# Designing a minibinder for archaeal ribosomal protein uL30

How can a small helical protein grip a surface where positively charged arginines lie among prolines, small hydrophobic side chains and exposed loop backbone? That is the problem at this site on the archaeal large ribosomal subunit protein uL30, where any polar group that gives up its water needs a partner in return.

Target sequence: MKMTAFIVIRVRATVGVRGDIQETMKLVGLNRPNHAVVLPESDSYRGMLQKMKDYVTWGEADEETLAAMISARGKIVGDYAVTDDYIKEKTEFGSIADLSKAIIAGEYKVRDVEGMKPVFRLHPPVKGFEGNKHSFKEGGALGYRGEAINDLVKRMI

Starting binder sequence: DKLLDDFMYFFMDYGFDLIDEFVKEFKKVSKKETEKLYNEYIKKFKTFFDKESKKYPKISKELREYLKEYLLFVFKEVYEEAKSQ

The predicted pose of the binder on its target:
């Protein structure tokens, strides 16, 4: 049960972001609010998430939510949707669900899918974010939210 | 679904491009002029949004209003942060 992939969502549009934080967000692909990426769990990525914590929110994806995000918001080269047929053609997996299970297990990455864009453009969340300047722990939108990331994703697809 | 995506991405792109432009111009004006600049950009955004969103009659009025208010909220947050710098 030690299988995690993080869904990371950029929340804040910001001015005057410290240069190292800005570079970290660029490195993972979070260039605009409502963009999301899927990061494997590692000490390196945990460090990056802590650096970005005042601008992003993240948590552990479950299989259903990751599959839904890929189906609804995933894009390939040419801006076409990701389909089960595409996954079957380009990977060893028979479906988006099977791919999602492997990603969560740490066995495969979004970037491993030929032609798939690594950044997901989500819609703004239905009923908005909880609060832009406060952590999730404090009742706001920022930082680690654990499994609650899955509910947020569902409001943004 | 394509219509909803077209609507959302069009206005999101416009809104954030305009916010980026606002931030760039904010750095060029005196502190006394920043509120005037902000109000000009808000007016520009509202005028464009109201005119262009009518081209999407199948997108509910409620959803059009939610996106408008979301982008206005982001504008306001960016302005307040820029002022505190």
């Amino acid at each position: 049960m030690k299988m995690t992939a993080f869904i990371v969502i950029r929340v804040r549009a910001t001015v005057g972001v410290r240069g190292d934080i800005q570079e970290t967000m660029k490195l993972v692909g979070l260039n605009r609010p409502n963009h999301a990426v899927v990061l494997p769990e590692s000490d390196s990525y945990r460090g990056m998430l802590q650096k970005m914590k005042d601008y992003v929110t993240w948590g552990e994806a479950d299989e259903e939510t990751l599959a839904a995000m890929i189906s609804a918001r995933g894009k390939i080269v040419g801006d076409y949707a990701v389909t089960d047929d595409y996954i079957k053609e380009k990977t060893e997996f028979g479906s988006i669900a099977d791919l999602s299970k492997a990603i969560i297990a740490g066995e495969y990455k979004v970037r491993d899918v030929e032609g798939m864009k690594p950044v997901f453009r989500l819609h703004p969340p239905v009923k908005g974010f909880e609060g832009n300047k406060h952590s999730f722990k404090e009742g706001g939108a920022l930082g680690y939210r654990g499994e609650a990331i899955n509910d947020l994703v569902k409001r943004m697809i | 679904d394509k219509l909803l995506d077209d609507f959302m991405y069009f206005f999101m792109d416009y809104g954030f491009d305009l916010i980026d432009e606002f931030v760039k111009e904010f750095k060029k004006v005196s502190k006394k002029e920043t509120e005037k600049l902000y109000n000009e950009y808000i007016k520009k955004f509202k005028t464009f949004f109201d005119k262009e969103s009518k081209k999407y009659p199948k997108i509910s009025k409620e959803l059009r209003e939610y996106l408008k208010e979301y982008l206005l909220f982001v504008f306001k947050e960016v302005y307040e942060e820029a002022k505190s710098q």

The binder initially faces the target with helices 1 and 3. All structures and effects described here come from computational prediction, and none has been measured. Each mutant is made from, and compared with, the parent sequence, meaning the best design up to that point.

1. What does M12K+Y70S+F73W do? Prediction: it is expected to reduce affinity sharply. In the parent sequence, Met12 on helix 1 and Tyr70 on helix 3 both meet target Asn34 and Pro124, while Phe73 rests against target Asn132. The mutant cannot be placed reliably. Adding a charge and removing a ring beside the proline plausibly spoils a shared hydrophobic patch, though no substitution is tested alone.

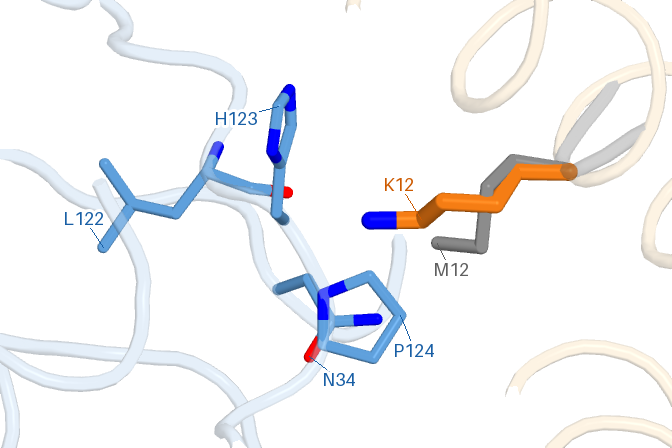
M12K is overlaid on the parent pose near target Asn34 and Pro124, with the old side chain gray, the new one orange and target residues blue. Dashes in these pictures mark polar contacts in a single prediction; a bond that most other predictions lack is treated as absent in the text.

2. How does Y70R+A82S fare? Prediction: modelled binding is greatly diminished, and no dependable complex emerges. Binder Ala82 only grazes target Val15, whereas Tyr70 hydrogen-bonds to target Asn34 and lies against Pro124. Suspicion therefore falls on Y70R: arginine can donate hydrogen bonds, but it is a poor substitute for an aromatic face against proline.

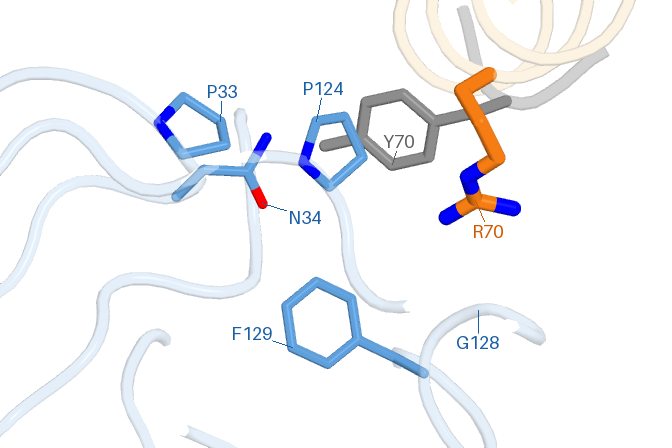
Y70R is shown with target Pro33, Asn34 and Pro124.

3. What follows from M8Y+Y9F on helix 1? Prediction: expected affinity is about the same, and the parent sequence stays. Binder Tyr8 keeps methionine's contact with target His123 and also reaches Pro124. Binder Phe9 gives up hydrogen bonds to target Arg73 and the Arg121 backbone, but leans on Arg121 and His123. Extra packing may offset the lost polar contacts.

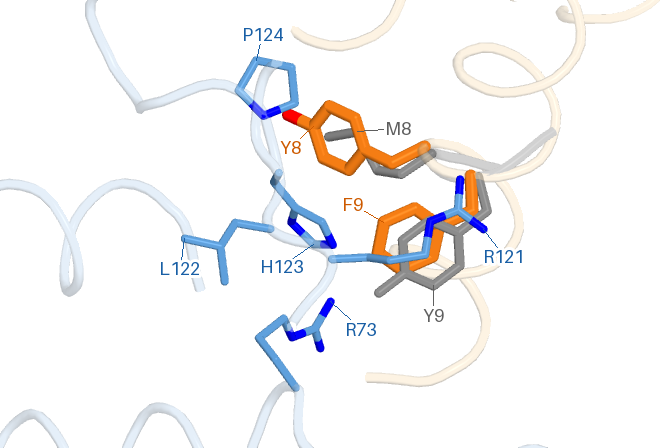
M8Y+Y9F is shown beside target Arg73, Arg121, His123 and Pro124.

4. What is the effect of Y70L+A82M? Prediction: this pair is predicted to diminish binding severely, leaving the binder's position uncertain. Leucine is hydrophobic but lacks the ring that meets target Pro124 and the hydroxyl that reaches Asn34. Hydrophobicity alone may be insufficient at binder position 70, although the larger Met82 could also interfere near target Val15.

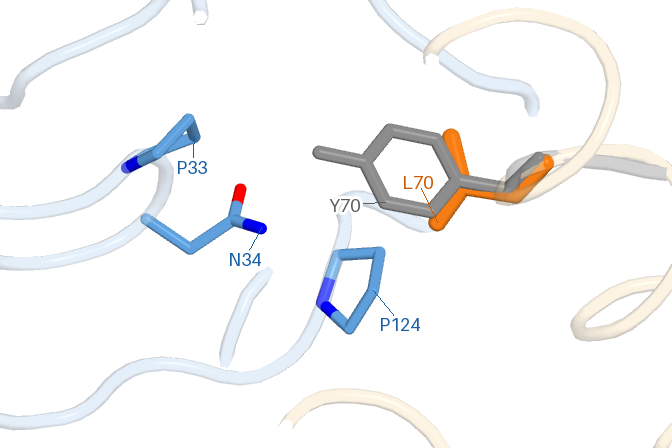
Y70L is overlaid on the parent pose beside target Pro33, Asn34 and Pro124.

5. How does V78M+E81Q, late in helix 3, compare? Prediction: affinity is expected to fall. Binder Met78 extends valine's contact with target Ala13 to Thr14 and Val15. Binder Gln81 hydrogen-bonds to the backbone of target Ala13 and Val15, but the salt bridge from Glu81 to target Arg12 is gone. The new contacts apparently do not make up for what is lost.

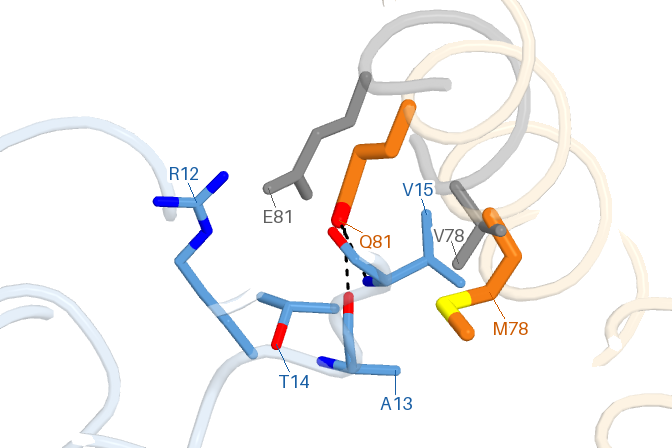
V78M+E81Q is shown along the target loop from Arg12 to Val15.

6. What happens with K27F+F73Y+E81R? Prediction: the mutant is predicted to boost binding and becomes the parent sequence. On helix 1, Phe27 reaches target Val15, where lysine had no lasting contact. Binder Tyr73 stays against target Asn132. Binder Arg81 lies along target Arg12 and Val15 and hydrogen-bonds to the Ala13 backbone. This brings like charges together, but binder Glu77 now forms a salt bridge with target Arg12, which may ease the repulsion. Credit belongs to the combination.

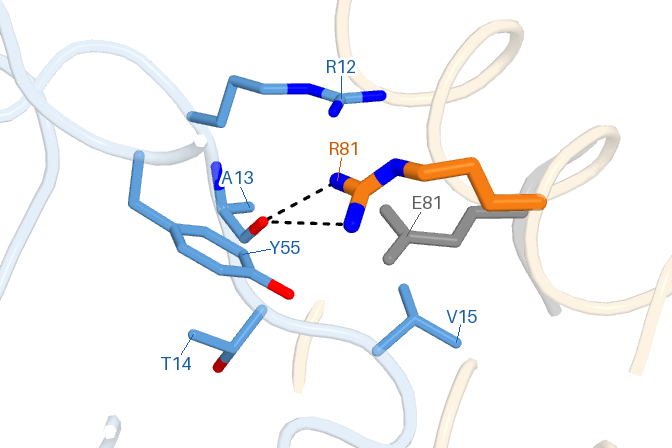
E81R is shown with target Arg12, Ala13, Val15 and Tyr55.

7. What does Y66F+Y70R do on helix 3? Prediction: a large loss of affinity is expected, with no trustworthy bound arrangement. Both binder tyrosines touch target Pro124 in the parent sequence, with Tyr66 hydrogen-bonding to the target's Pro125 backbone and Tyr70 to its Asn34. The substitutions remove both hydroxyls and one ring, probably loosening the hold on this loop.

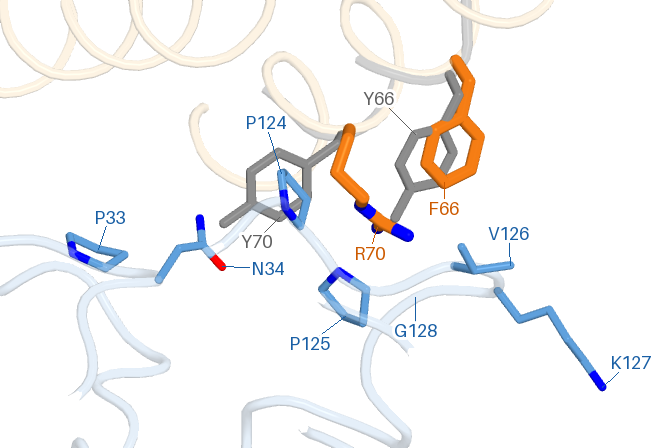
Y66F+Y70R is overlaid on the parent pose near target Asn34, Pro124 and Pro125.

8. How does the complex respond to D5W+V74K? Prediction: computed binding drops steeply, and the binder finds no clear placement. Its Asp5, on helix 1, pairs with target Arg73 and Lys75 and hydrogen-bonds to His123, while its Val74 only brushes target Ala13. Replacing a well-connected carboxylate with a bulky neutral ring is the likelier cause, though an added lysine may also suit this basic surface poorly.

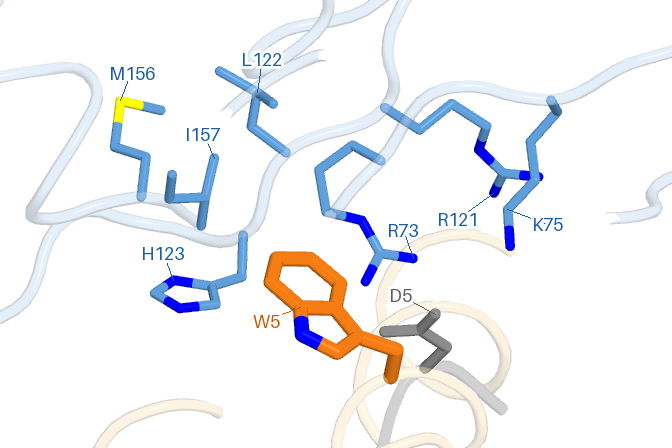
D5W is shown among target Arg73, Lys75 and His123.

9. What comes of D13Q+Y70V? Prediction: the pair is expected to reduce affinity drastically. Binder Asp13, on helix 1, forms salt bridges with target Arg32 and Arg121, which neutral glutamine cannot do. Valine also removes the binder's ring and hydroxyl beside target Pro124 and Asn34. With no credible structure for the mutant, either loss could be responsible.

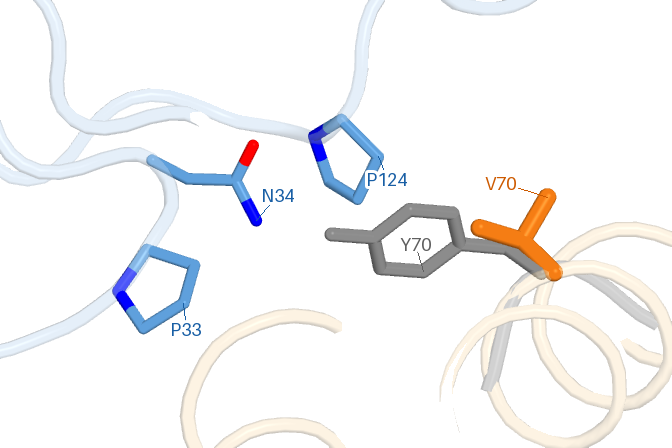
Y70V is overlaid on the parent pose with target Pro33, Asn34 and Pro124.

10. Where does D13E+Y73Q stand? Prediction: it is predicted to diminish binding. Binder Glu13 keeps the salt bridge to target Arg32 but loses the one to Arg121, and binder Gln73 fails to maintain tyrosine's contact with target Asn132. The acid's length may matter at position 13, the ring may matter at 73, or both.

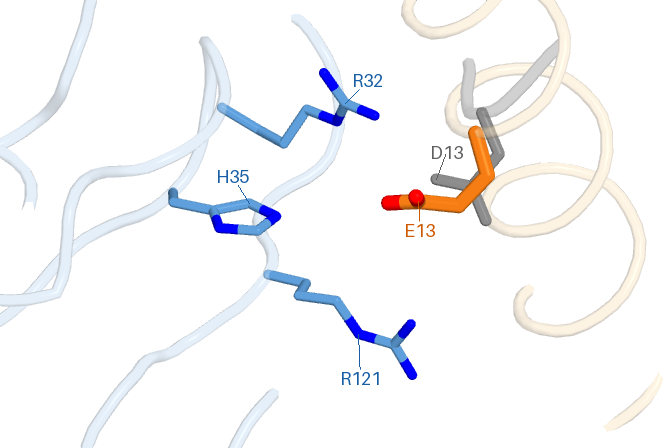
D13E is shown with target Arg32, His35 and Arg121.

11. What about D13Y+Y73I at the same positions? Prediction: expected affinity is far lower, and the modelled complex is unreliable. The binder loses a negative charge between target Arg32 and Arg121, along with the ring against Asn132. The milder result of mutant 10 suggests that keeping an acid at position 13 helps, although the accompanying substitutions differ.

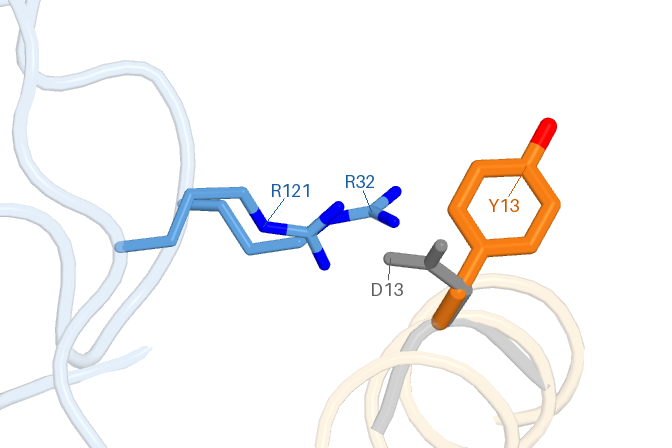
D13Y is overlaid on the parent pose near target Arg32 and Arg121.

12. How does F16E+R81Q perform? Prediction: these substitutions are expected to reduce affinity. On helix 1, Phe16 covers target Arg32 and Pro33; Glu16 gains a salt bridge to that arginine but leaves the proline. Binder Gln81 hydrogen-bonds to the backbone of target Ala13 and Val15 but no longer touches Arg12. Elsewhere, binder Tyr9 gains contact with target His123, and binder Asp5 loses target Lys75. A new ion pair seems not to compensate for the contacts surrendered.

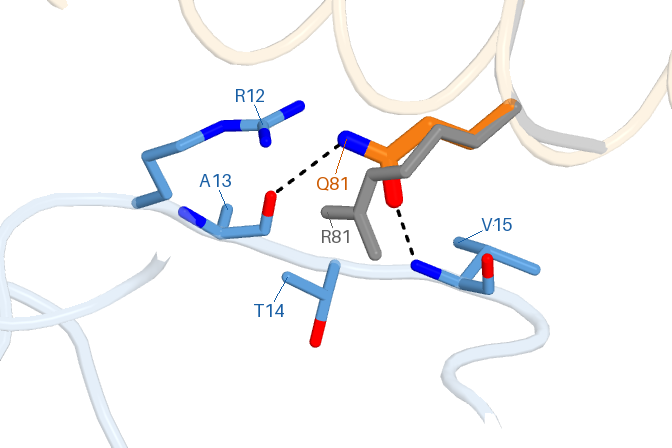
R81Q is shown along target Arg12 to Val15, with the parent binder overlaid on the mutant pose.

13. What results from D13N+F27L+R81K? Prediction: binding is predicted to diminish greatly, with no well-defined docking. Asparagine keeps the shape of binder Asp13 without its charge, again suggesting that target Arg32 and Arg121 favor an acid there. However, the smaller Leu27 and Lys81 could also weaken the binder's contacts around target Val15.

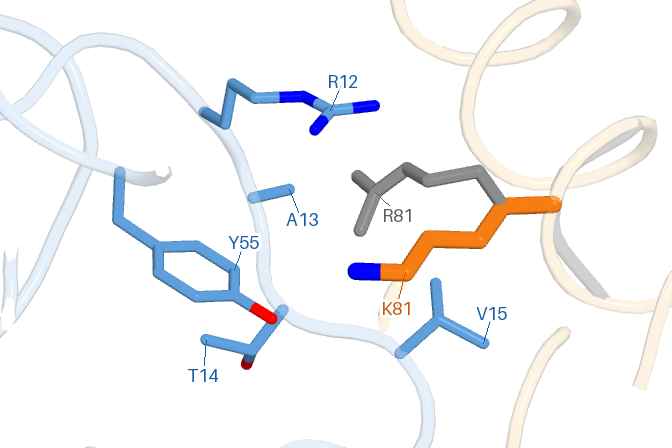
R81K is overlaid on the parent pose beside target Arg12, Ala13 and Val15.

14. What does D5S+D13Y+F27D do to helix 1's interface? Prediction: modelled affinity falls a long way, and the bound geometry is unresolved. The binder loses acids that pair with target Arg73, Lys75, Arg32 and Arg121, and puts a charge where its Phe27 met hydrophobic target Val15. Each substitution could plausibly contribute.

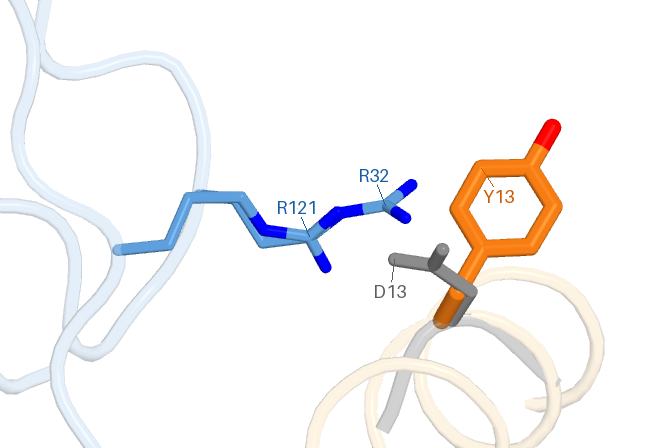
D13Y is superimposed on the parent pose with target Arg32 and Arg121.

15. How does Y9F+K24E fare? Prediction: it is expected to enhance affinity, and both substitutions enter the parent sequence. Binder Phe9 trades hydrogen bonds to target Arg73 and the Arg121 backbone for packing across Arg121, Leu122 and His123. Binder Asp5 loses target Lys75, and binder Val23 loses target Val15. Position 24 makes no persistent contact as either residue, so the contacts do not fully explain the gain. Since Y9F brought no net change alongside M8Y, longer-range attraction between Glu24 and the basic site may contribute.

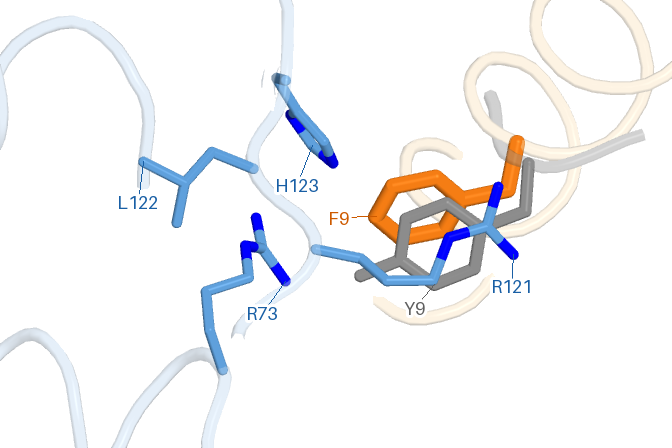
Y9F is shown with target Arg73, Arg121, Leu122 and His123.

16. What is the effect of Y73W+Q85E? Prediction: computed binding is essentially unchanged, so neither substitution is kept. Binder Trp73 rests on target Asn132 as tyrosine did. At the binder's terminus, Gln85 skims target Val15 and Gly16, and Glu85 skims only Gly16. The larger ring and extra charge appear to find nothing new to hold.

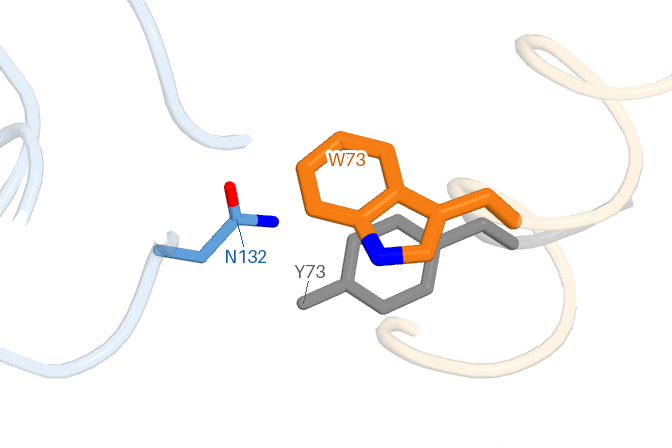
Y73W is shown next to target Asn132.

17. What follows from F9Q+G15A? Prediction: the pair is predicted to boost binding and is carried forward. Binder Gln9 stays against target Arg121 and restores a hydrogen bond to its backbone, while giving up target Leu122 and His123. Binder Asp5 settles against target Arg73 and regains Lys75, and binder Leu67 reaches target Pro124. Binder position 15 has no stable target contact before or after, but alanine favors a helix more than glycine does and may steady helix 1. The two contributions cannot be separated.

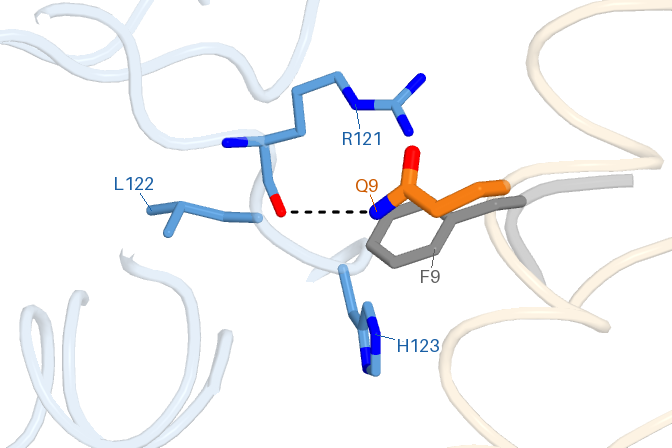
F9Q is shown beside target Arg121, Leu122 and His123.

18. How does F16L+D17N compare? Prediction: a severe reduction in affinity is expected, and no convincing complex forms. In the parent sequence, Phe16 lies over target Arg32 and Pro33, while Asp17 forms a salt bridge with the same arginine. Removing the ring and the charge together probably undermines both ways of holding it.

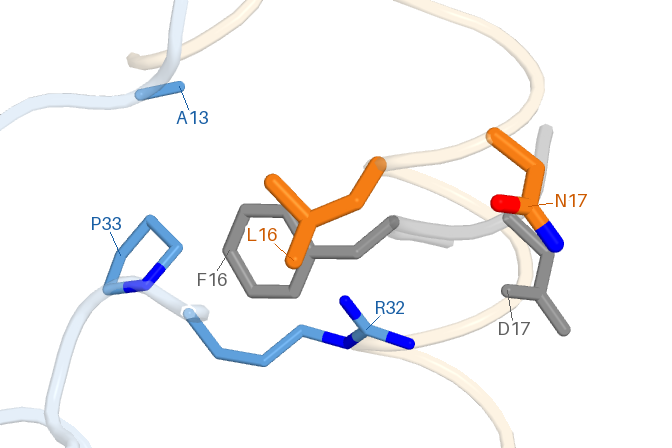
F16L+D17N is shown with target Ala13, Arg32 and Pro33.

The best design overall is mutant 17, which is predicted to bind far better than the starting binder. Relative to the start it carries Y9Q+G15A+K24E+K27F+F73Y+E81R.

Final binder sequence: DKLLDDFMQFFMDYAFDLIDEFVEEFFKVSKKETEKLYNEYIKKFKTFFDKESKKYPKISKELREYLKEYLLYVFKEVYERAKSQ

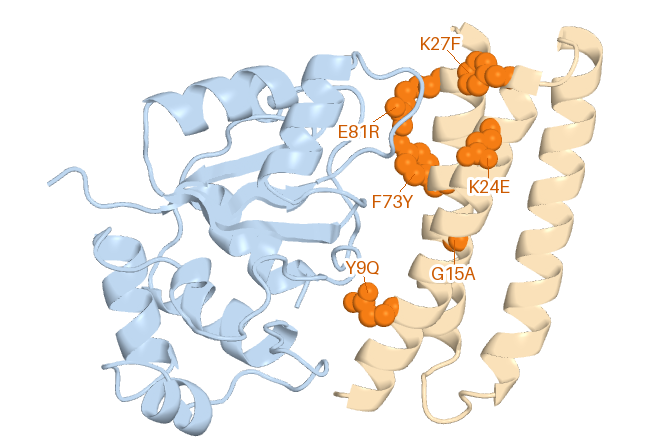
The whole final complex is shown with the target pale blue, the binder pale orange and side chains that differ from the start as orange spheres.

What does this target want from a binder? The predictions favor a row of acids along helix 1. Binder Asp1 and Asp5 meet target Arg73, with Asp5 also reaching Lys75 and His123. Binder Asp13 meets target Arg121, and binder Asp17 and Asp20 meet target Arg32. Between these charges, the favored side chains are hydrophobic: Leu4 and Met8 against target His123, Met12 against target Pro124, and Phe16 over target Arg32 and Pro33. Binder position 9 accepts tyrosine, phenylalanine or glutamine, the last hydrogen-bonding to the target backbone in the best design.

On helix 3, the predictions favor tyrosines at 66 and 70, which join Leu67 around target Pro124 and offer hydrogen bonds to the target's Pro125 backbone and Asn34. Binder position 73 keeps its contact with target Asn132 as phenylalanine, tyrosine or tryptophan. Binder Phe27, Val78 and Arg81 surround target Val15, while binder Glu77 pairs with target Arg12.

Because substitutions always came in groups, the cautions are inferences. The predictions argue most consistently against replacing binder Tyr70 or neutralizing Asp13, and with less evidence against removing the acids at 5 and 17 or the ring at 16. They favor keeping that core and varying the positions around it.